Researcher: The target is the bacterial protein RedB: MPIDRVTPRAARGIFVLWLAVVGAGMGALWKYAQTPGPAAKAPDLWPKSSRIARDTRQPTLMLFAHPRCACSRATIGELAILMAHVQQRVAVHVLFYRPSRIDEGWTQTDLWRSAAAIPGVAVDADEDGAEATLFGSTVSGQALLYGADGRLRFNGGMTSARGHSGDNDGRSALTALLMDGASAQAVGTPVFGCSLRDLSAP

The starting nanobody, numbered sequentially along its chain, is: QVQLVESGGGLVQPRGSLRLSCAASGFTSPIFYYSWYRQAPGKEREMVSTILVASDSKNYSDSVKGRFTISRDNAKNTVYLHMNSLKPEDTAVYYCNAFTPDENPWGQGTQVTVSS

In silico complex, binder last:
Amino acid sequence: MPIDRVTPRAARGIFVLWLAVVGAGMGALWKYAQTPGPAAKAPDLWPKSSRIARDTRQPTLMLFAHPRCACSRATIGELAILMAHVQQRVAVHVLFYRPSRIDEGWTQTDLWRSAAAIPGVAVDADEDGAEATLFGSTVSGQALLYGADGRLRFNGGMTSARGHSGDNDGRSALTALLMDGASAQAVGTPVFGCSLRDLSAP
Amino acid sequence: QVQLVESGGGLVQPRGSLRLSCAASGFTSPIFYYSWYRQAPGKEREMVSTILVASDSKNYSDSVKGRFTISRDNAKNTVYLHMNSLKPEDTAVYYCNAFTPDENPWGQGTQVTVSS
Repeated sequence: MPIDRVTPRAARGIFVLWLAVVGAGMGALWKYAQTPGPAAKAPDLWPKSSRIARDTRQPTLMLFAHPRCACSRATIGELAILMAHVQQRVAVHVLFYRPSRIDEGWTQTDLWRSAAAIPGVAVDADEDGAEATLFGSTVSGQALLYGADGRLRFNGGMTSARGHSGDNDGRSALTALLMDGASAQAVGTPVFGCSLRDLSAP
Repeated sequence: QVQLVESGGGLVQPRGSLRLSCAASGFTSPIFYYSWYRQAPGKEREMVSTILVASDSKNYSDSVKGRFTISRDNAKNTVYLHMNSLKPEDTAVYYCNAFTPDENPWGQGTQVTVSS
């Protein structure tokens, strides 16, 4: 059987089509890479079933952290910077994931102690991620700010990921909200970090 | 090499005073805060006081409020713990701790002994 030879125009057409498909594919991947990571599906109002008592006189900041993840160190550092400026304007709770079948030493790490050392910060264990589930958080470094009225004001992260999520600065947004007052709608930033429930995290 | 060196510990009588110093050196990252911890024999290490570098905001454990004061000297990269009205229960090894983006090192500790 003769092998059909592609004409120079047909070969050029196939090559041009191939370049267009590759270019479209790379463009789609670029757009997908520029899409912000999933934010917490946090309730618009403070969940009544939370064991954390919301402060009714000032905003409450909830921070969900993995006790053994390097991303938690960066988040705690940004929290220390924030608290240097806003300590008297916010109630802060850092919730460290704790699996119920693992001893306390797994959760009460140097990162736990470092967060607890920050003036104005309360640190708690989150048994099996029960609070994280209520607040819809799955990523270490998730910050949620609720106003004194119980409404969600901020949903995002306070750190730049290693690949940088762009120019968003969640700490700057939180500072502005706490110093200048709330807007009608919640402010959001990308969250980049480890899975909150990762038992194998280093 | 990052280093925290405590000094100023010693033997003191009840109601006496001591000043502990912690000199920081070799840090390439900014220090966000300093903390003093203490560990009495047979007890877990406990936080005593923290000072935030950016604002000098301070925190004290309930057991030392009103008796101890934390302070810093920016020019010397040194943090102090001024301990007044000392009690026998303040007897412990006192540790300096610093927190940076990269690390959270400890000093070697300095012994404080309040005799009865």

Modeller: Every structure and binding outcome here comes from computation, not measurement.

Researcher: Does the S57A variant, altered in the binder's CDR2, bind more tightly or more loosely than the starting design?

Modeller: Far more tightly, by prediction, so it becomes the current lead. The starting design has no reliable placement on RedB, whereas this variant settles with Ala57 just grazing target Gln87 and Pro119. Such faint contacts don't explain so large a gain. Removing the serine hydroxyl may favor a loop shape that fits the target.

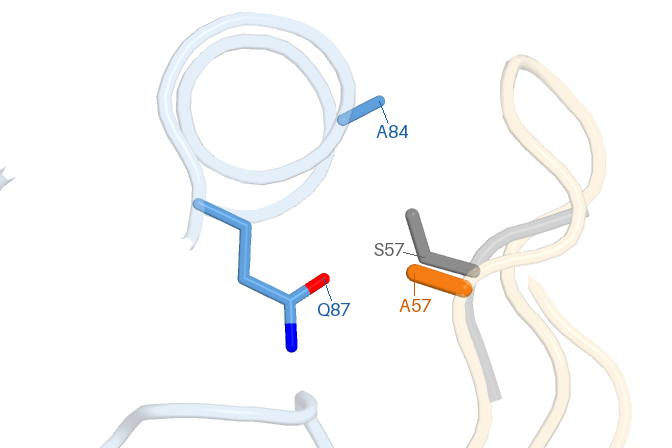
S57A is shown with target Ala84 and Gln87, the old side chain in gray, the new in orange and target residues in blue. These views use one predicted model apiece and draw its polar contacts as dashes; the text goes by what most predictions agree on, which may be fewer bonds.

Researcher: Does adding Y33F, in CDR1, make the binder stickier?

Modeller: Yes, much stickier in the model, and the replacement is kept. Tyr33 lies against target Ser114, Ala117 and Ile118 and hydrogen-bonds to the Ser114 backbone. Phe33 rests on Ala80, Ser114 and Ile118. The tyrosine's bond disappears, as does one from binder Asn59 to the target's Ala117 backbone. I infer that a plain ring suits this largely nonpolar patch well enough to outweigh those losses.

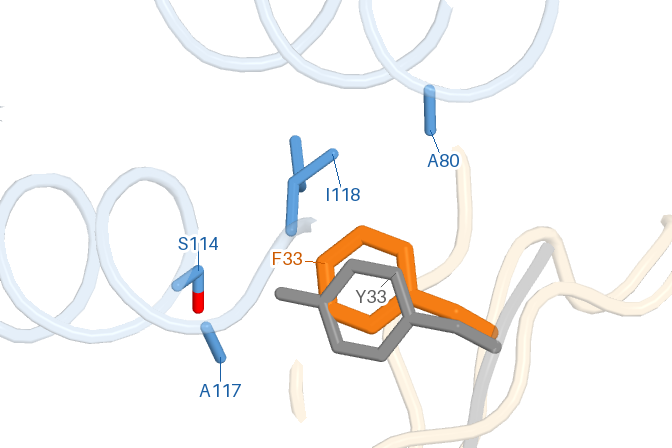
Y33F is shown with target Ala80, Ser114, Ala117 and Ile118.

Researcher: Does A54D, in CDR2, sacrifice binding strength?

Modeller: Yes, a great deal of predicted strength, so Ala54 stays. The alanine only brushes target Ala84 and His85, while aspartate forms a hydrogen bond to His85. A carboxylate is costly to pull out of water, and the new bond may not repay that cost.

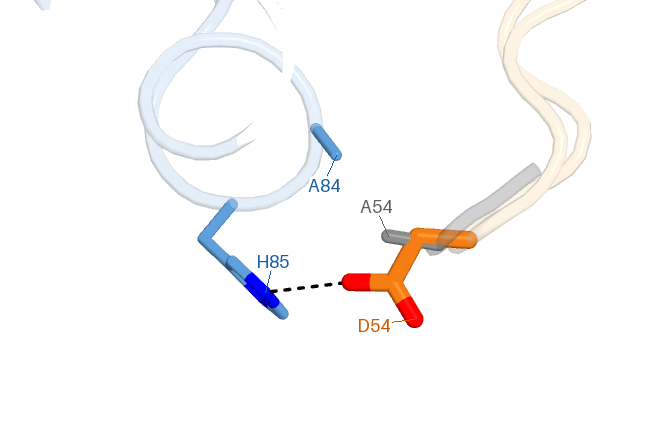
A54D appears beside target Ala84 and His85.

Researcher: Describe how the D102S variant, changed in CDR3, binds compared with the current lead.

Modeller: It is predicted to bind about as well, and Asp102 is retained. Aspartate and serine both make only glancing contact with target Arg73. Opposite charges can attract, but this aspartate's charge apparently contributes little.

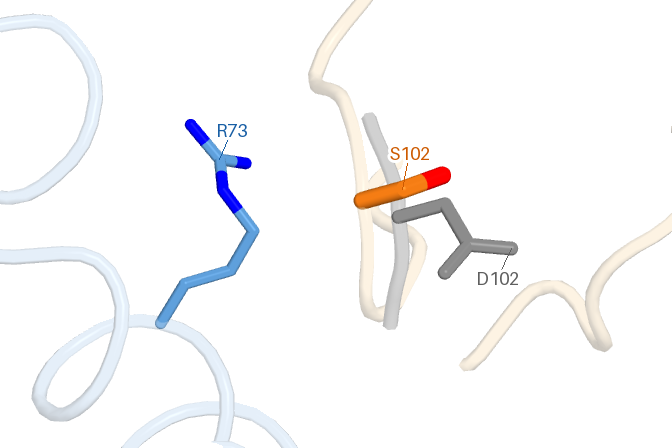
D102S is drawn with target Arg73.

Researcher: With T50L in CDR2, is binding tighter or looser?

Modeller: Far looser, the prediction says, so Thr50 remains. Threonine sits against target Ala117 and hydrogen-bonds to its backbone. With leucine, the model finds no convincing binding arrangement. Leucine is larger and lacks a hydroxyl, so it may both crowd this spot and remove a polar anchor.

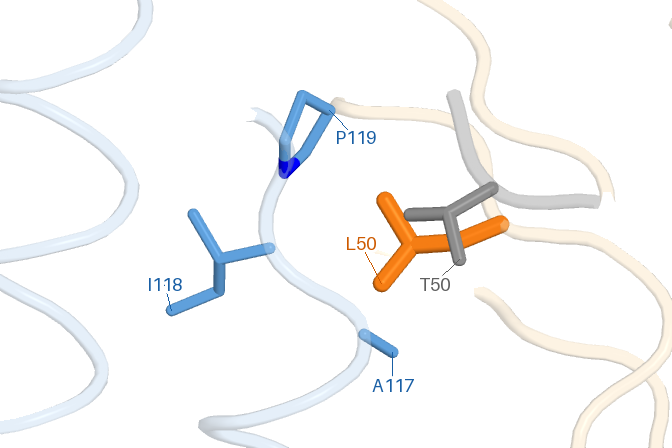
T50L is shown with target Ala117, Ile118 and Pro119.

Researcher: Is the binder stickier with N104W in CDR3?

Modeller: No, it is modelled as less sticky, and Asn104 stays. Asparagine hydrogen-bonds to target Ser114, whereas tryptophan leans on target Arg73 and Leu111. The broad ring's contact seems to be worth less here than a small, well-placed polar group.

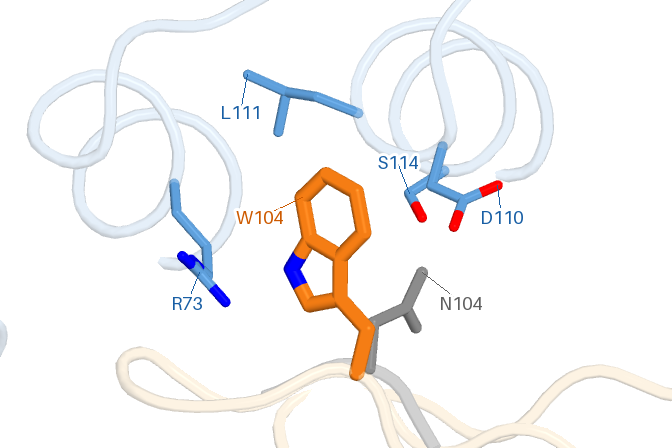
N104W appears with target Arg73, Asp110, Leu111 and Ser114.

Researcher: Does F99L, also in CDR3, cost binding strength?

Modeller: No, predicted strength is roughly preserved, though without a gain the current lead keeps Phe99. Its ring covers target Arg73, Ile76, Gly77, Leu111 and Ser114, while leucine reaches only Arg73 and Ile76. Elsewhere, binder Phe32 picks up target Ser165, binder Tyr37 meets target Arg113, and binder Leu52 trades target Met83 for Ala80. These adjustments may compensate for the smaller side chain.

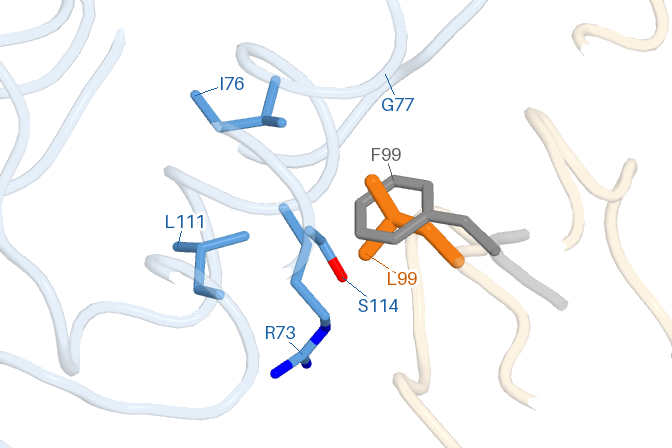
F99L is shown with target Arg73, Ile76, Gly77, Leu111 and Ser114.

Researcher: How does the F33N variant, in CDR1, compare with the current lead?

Modeller: It is expected to bind far more weakly and is dropped. Phe33 fits against target Ala80, Ser114 and Ile118, but with asparagine the binder has no dependable placement. A short polar amide probably cannot fill that space. Together with the tyrosine result, this suggests a preference for nonpolar bulk.

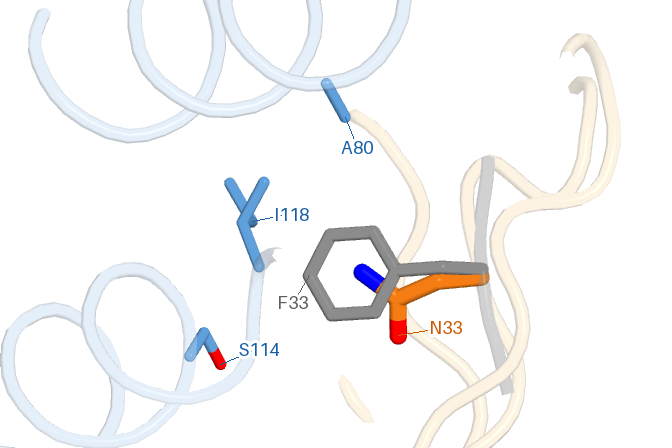
F33N is overlaid on the earlier design's pose, with target Ala80, Ser114 and Ile118.

Researcher: Does L52A, in CDR2, tighten or loosen binding?

Modeller: It loosens predicted binding greatly, so Leu52 stays. Leucine nestles against target Met83, Ala84 and Pro119, and the alanine variant yields no trustworthy complex. A lone methyl group is probably too short to reach across this hydrophobic patch.

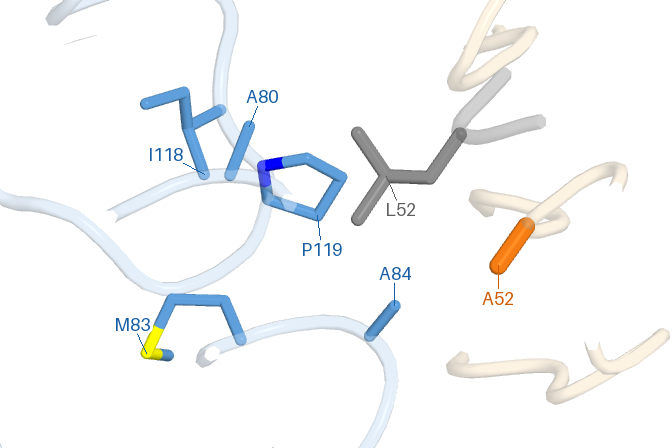
L52A is drawn with target Ala80, Met83, Ala84, Ile118 and Pro119.

Researcher: Does L52F make the binder stickier?

Modeller: No, far less sticky by prediction, and it is set aside. Where leucine meets target Met83, Ala84 and Pro119, phenylalanine leaves the binder without a clear docking position. Being hydrophobic is apparently not enough, and the rigid ring may be too large or the wrong shape.

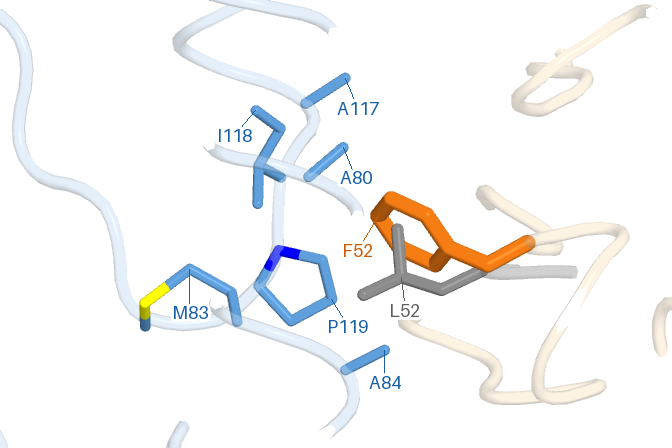
L52F appears with target Ala80, Met83, Ala84, Ala117, Ile118 and Pro119.

Researcher: Is strength sacrificed with L52I?

Modeller: Yes, computed strength falls sharply, and leucine is kept. Isoleucine holds on to target Pro119 but loses Met83 and Ala84. Binder Ser55 also loses its hydrogen bond to the target's Ala84 backbone, although binder Tyr37 gains contact with target Arg113. Isoleucine matches leucine in size but branches nearer the backbone. With alanine and phenylalanine also faring poorly, the patch seems to select for leucine's particular shape.

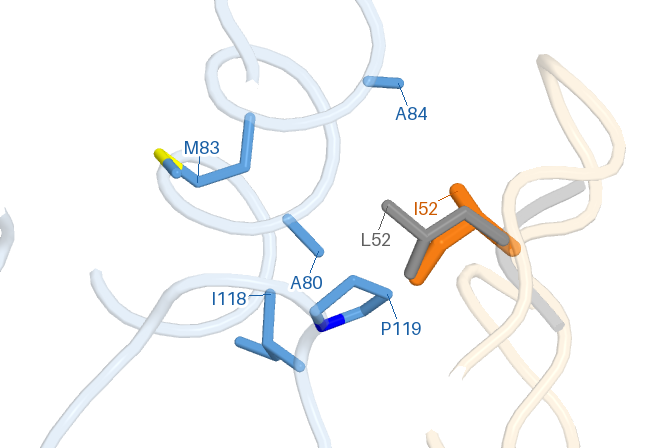
L52I is shown with target Ala80, Met83, Ala84, Ile118 and Pro119.

Researcher: Describe how S35R, in CDR1, affects binding relative to the current lead.

Modeller: Modelled binding is much weaker, so Ser35 remains. Serine only skims target Ala117, yet with arginine no credible complex emerges. A lightly touching residue need not have room to spare, and a long, charged side chain here may obstruct the target's helix.

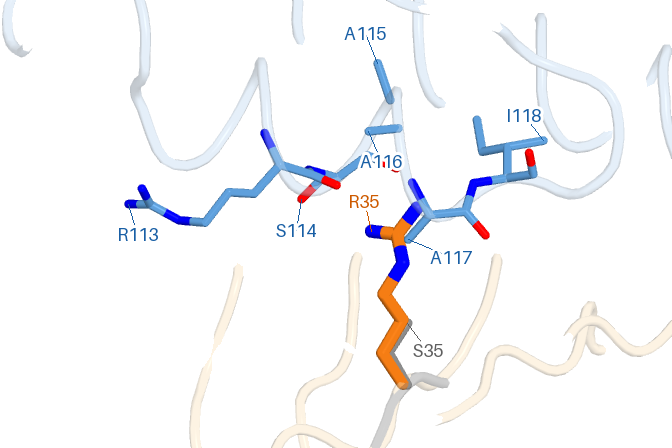
S35R is overlaid on the earlier design's pose, with target Arg113 through Ile118.

Researcher: Does the F99W variant, in CDR3, hold the target more tightly or more loosely?

Modeller: Much more loosely in the prediction, so Phe99 stays. Tryptophan keeps contact with target Arg73, Ile76 and Gly77, loses Leu111, and hydrogen-bonds to Ser114. The backbones of binder Thr100, Pro101 and Glu103 gain hydrogen bonds to target Arg73, while binder Phe33 loses contact with target Ser114. The contacts alone don't explain the drop. Since leucine is tolerated, the larger ring may exceed the available space and disturb its neighbors.

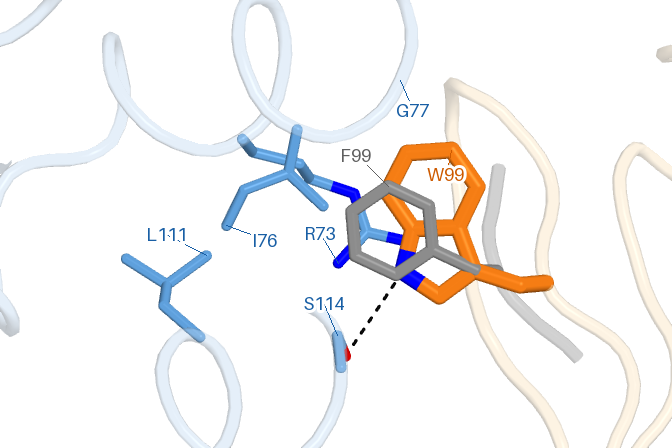
F99W is drawn with target Arg73, Ile76, Gly77, Leu111 and Ser114.

Researcher: Does E103G, in CDR3, make the binder stickier?

Modeller: Yes, it is predicted to be stickier, and this variant becomes the current lead. Glu103 scarcely reaches target Arg73, whereas Gly103 hydrogen-bonds to it through the backbone. The binder's Thr100 backbone and Asn104 also gain hydrogen bonds to Arg73, while binder Pro101 loses contact with target Ser165. Glycine's flexibility may let the loop close around the arginine, although the F99W trial shows that such bonds do not guarantee a gain.

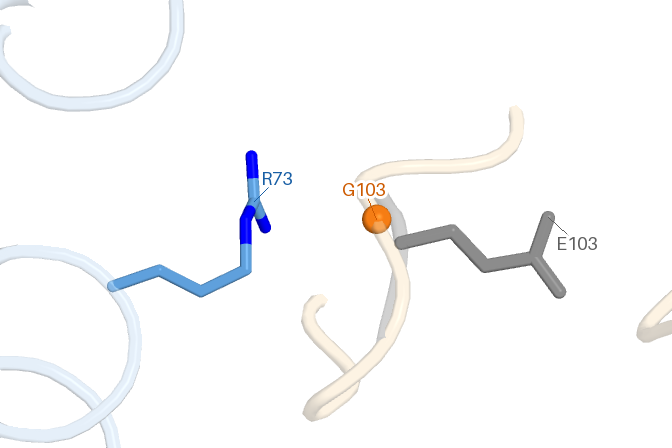
E103G appears beside target Arg73.

Researcher: Does P101I, in the same loop, sacrifice strength?

Modeller: No, expected strength is about the same, and Pro101 is retained. Proline lightly touches target Arg73, while isoleucine rests against target Ala74. The new contact may add little, or it may be offset by the loss of proline's rigidity.

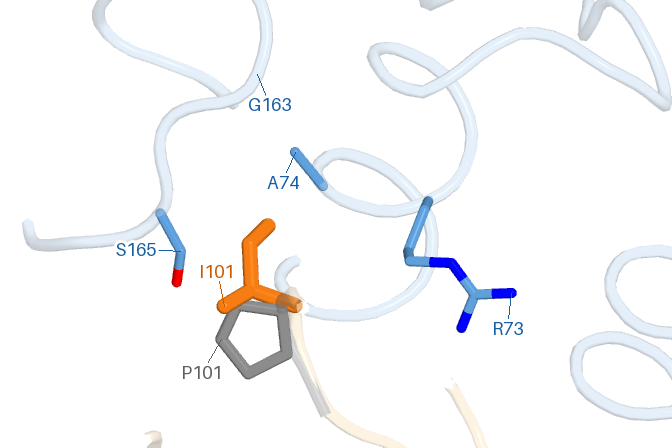
P101I is shown with target Arg73, Ala74, Gly163 and Ser165.

Researcher: Which design comes out best overall?

Modeller: The Y33F/S57A/E103G variant, which has a confidently modelled interface and is predicted to bind far better than the start. Its sequence is: QVQLVESGGGLVQPRGSLRLSCAASGFTSPIFFYSWYRQAPGKEREMVSTILVASDAKNYSDSVKGRFTISRDNAKNTVYLHMNSLKPEDTAVYYCNAFTPDGNPWGQGTQVTVSS

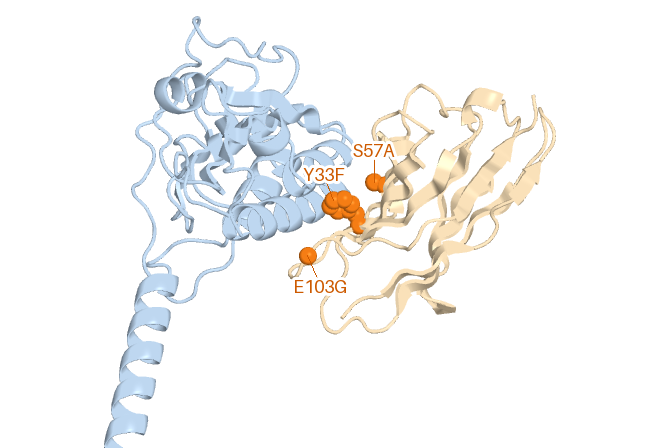
The whole final complex shows the target in pale blue, the binder in pale orange and the side chains that differ from the start as orange spheres.

Researcher: What does this target want from a binder?

Modeller: The predictions favor closely fitted nonpolar side chains against a mostly helical surface. Binder position 33 prefers phenylalanine over target Ala80, Ser114 and Ile118. Position 52 prefers leucine against target Met83, Ala84 and Pro119, and position 99 accepts phenylalanine or leucine beside target Arg73 and Ile76. Binder Phe32, Met47 and Asn59 add further contact, though no trial varies them.

Around these, the favored design uses small residues for hydrogen bonds. Binder Thr50 and Ser55 bond to the target backbone at Ala117 and Ala84, respectively. Binder Asn104 reaches target Ser114 and joins the Thr100 and Gly103 backbones in holding target Arg73. Alanine is favored over serine at binder position 57, while 101 and 102 tolerate the replacements tried.

The predictions disfavor polar groups at binder position 33, a smaller, larger or differently branched residue at 52, arginine at 35, leucine at 50, aspartate at 54, and tryptophan at 99 or 104. On this surface, an added hydrogen bond appears to help only when the surrounding fit is preserved.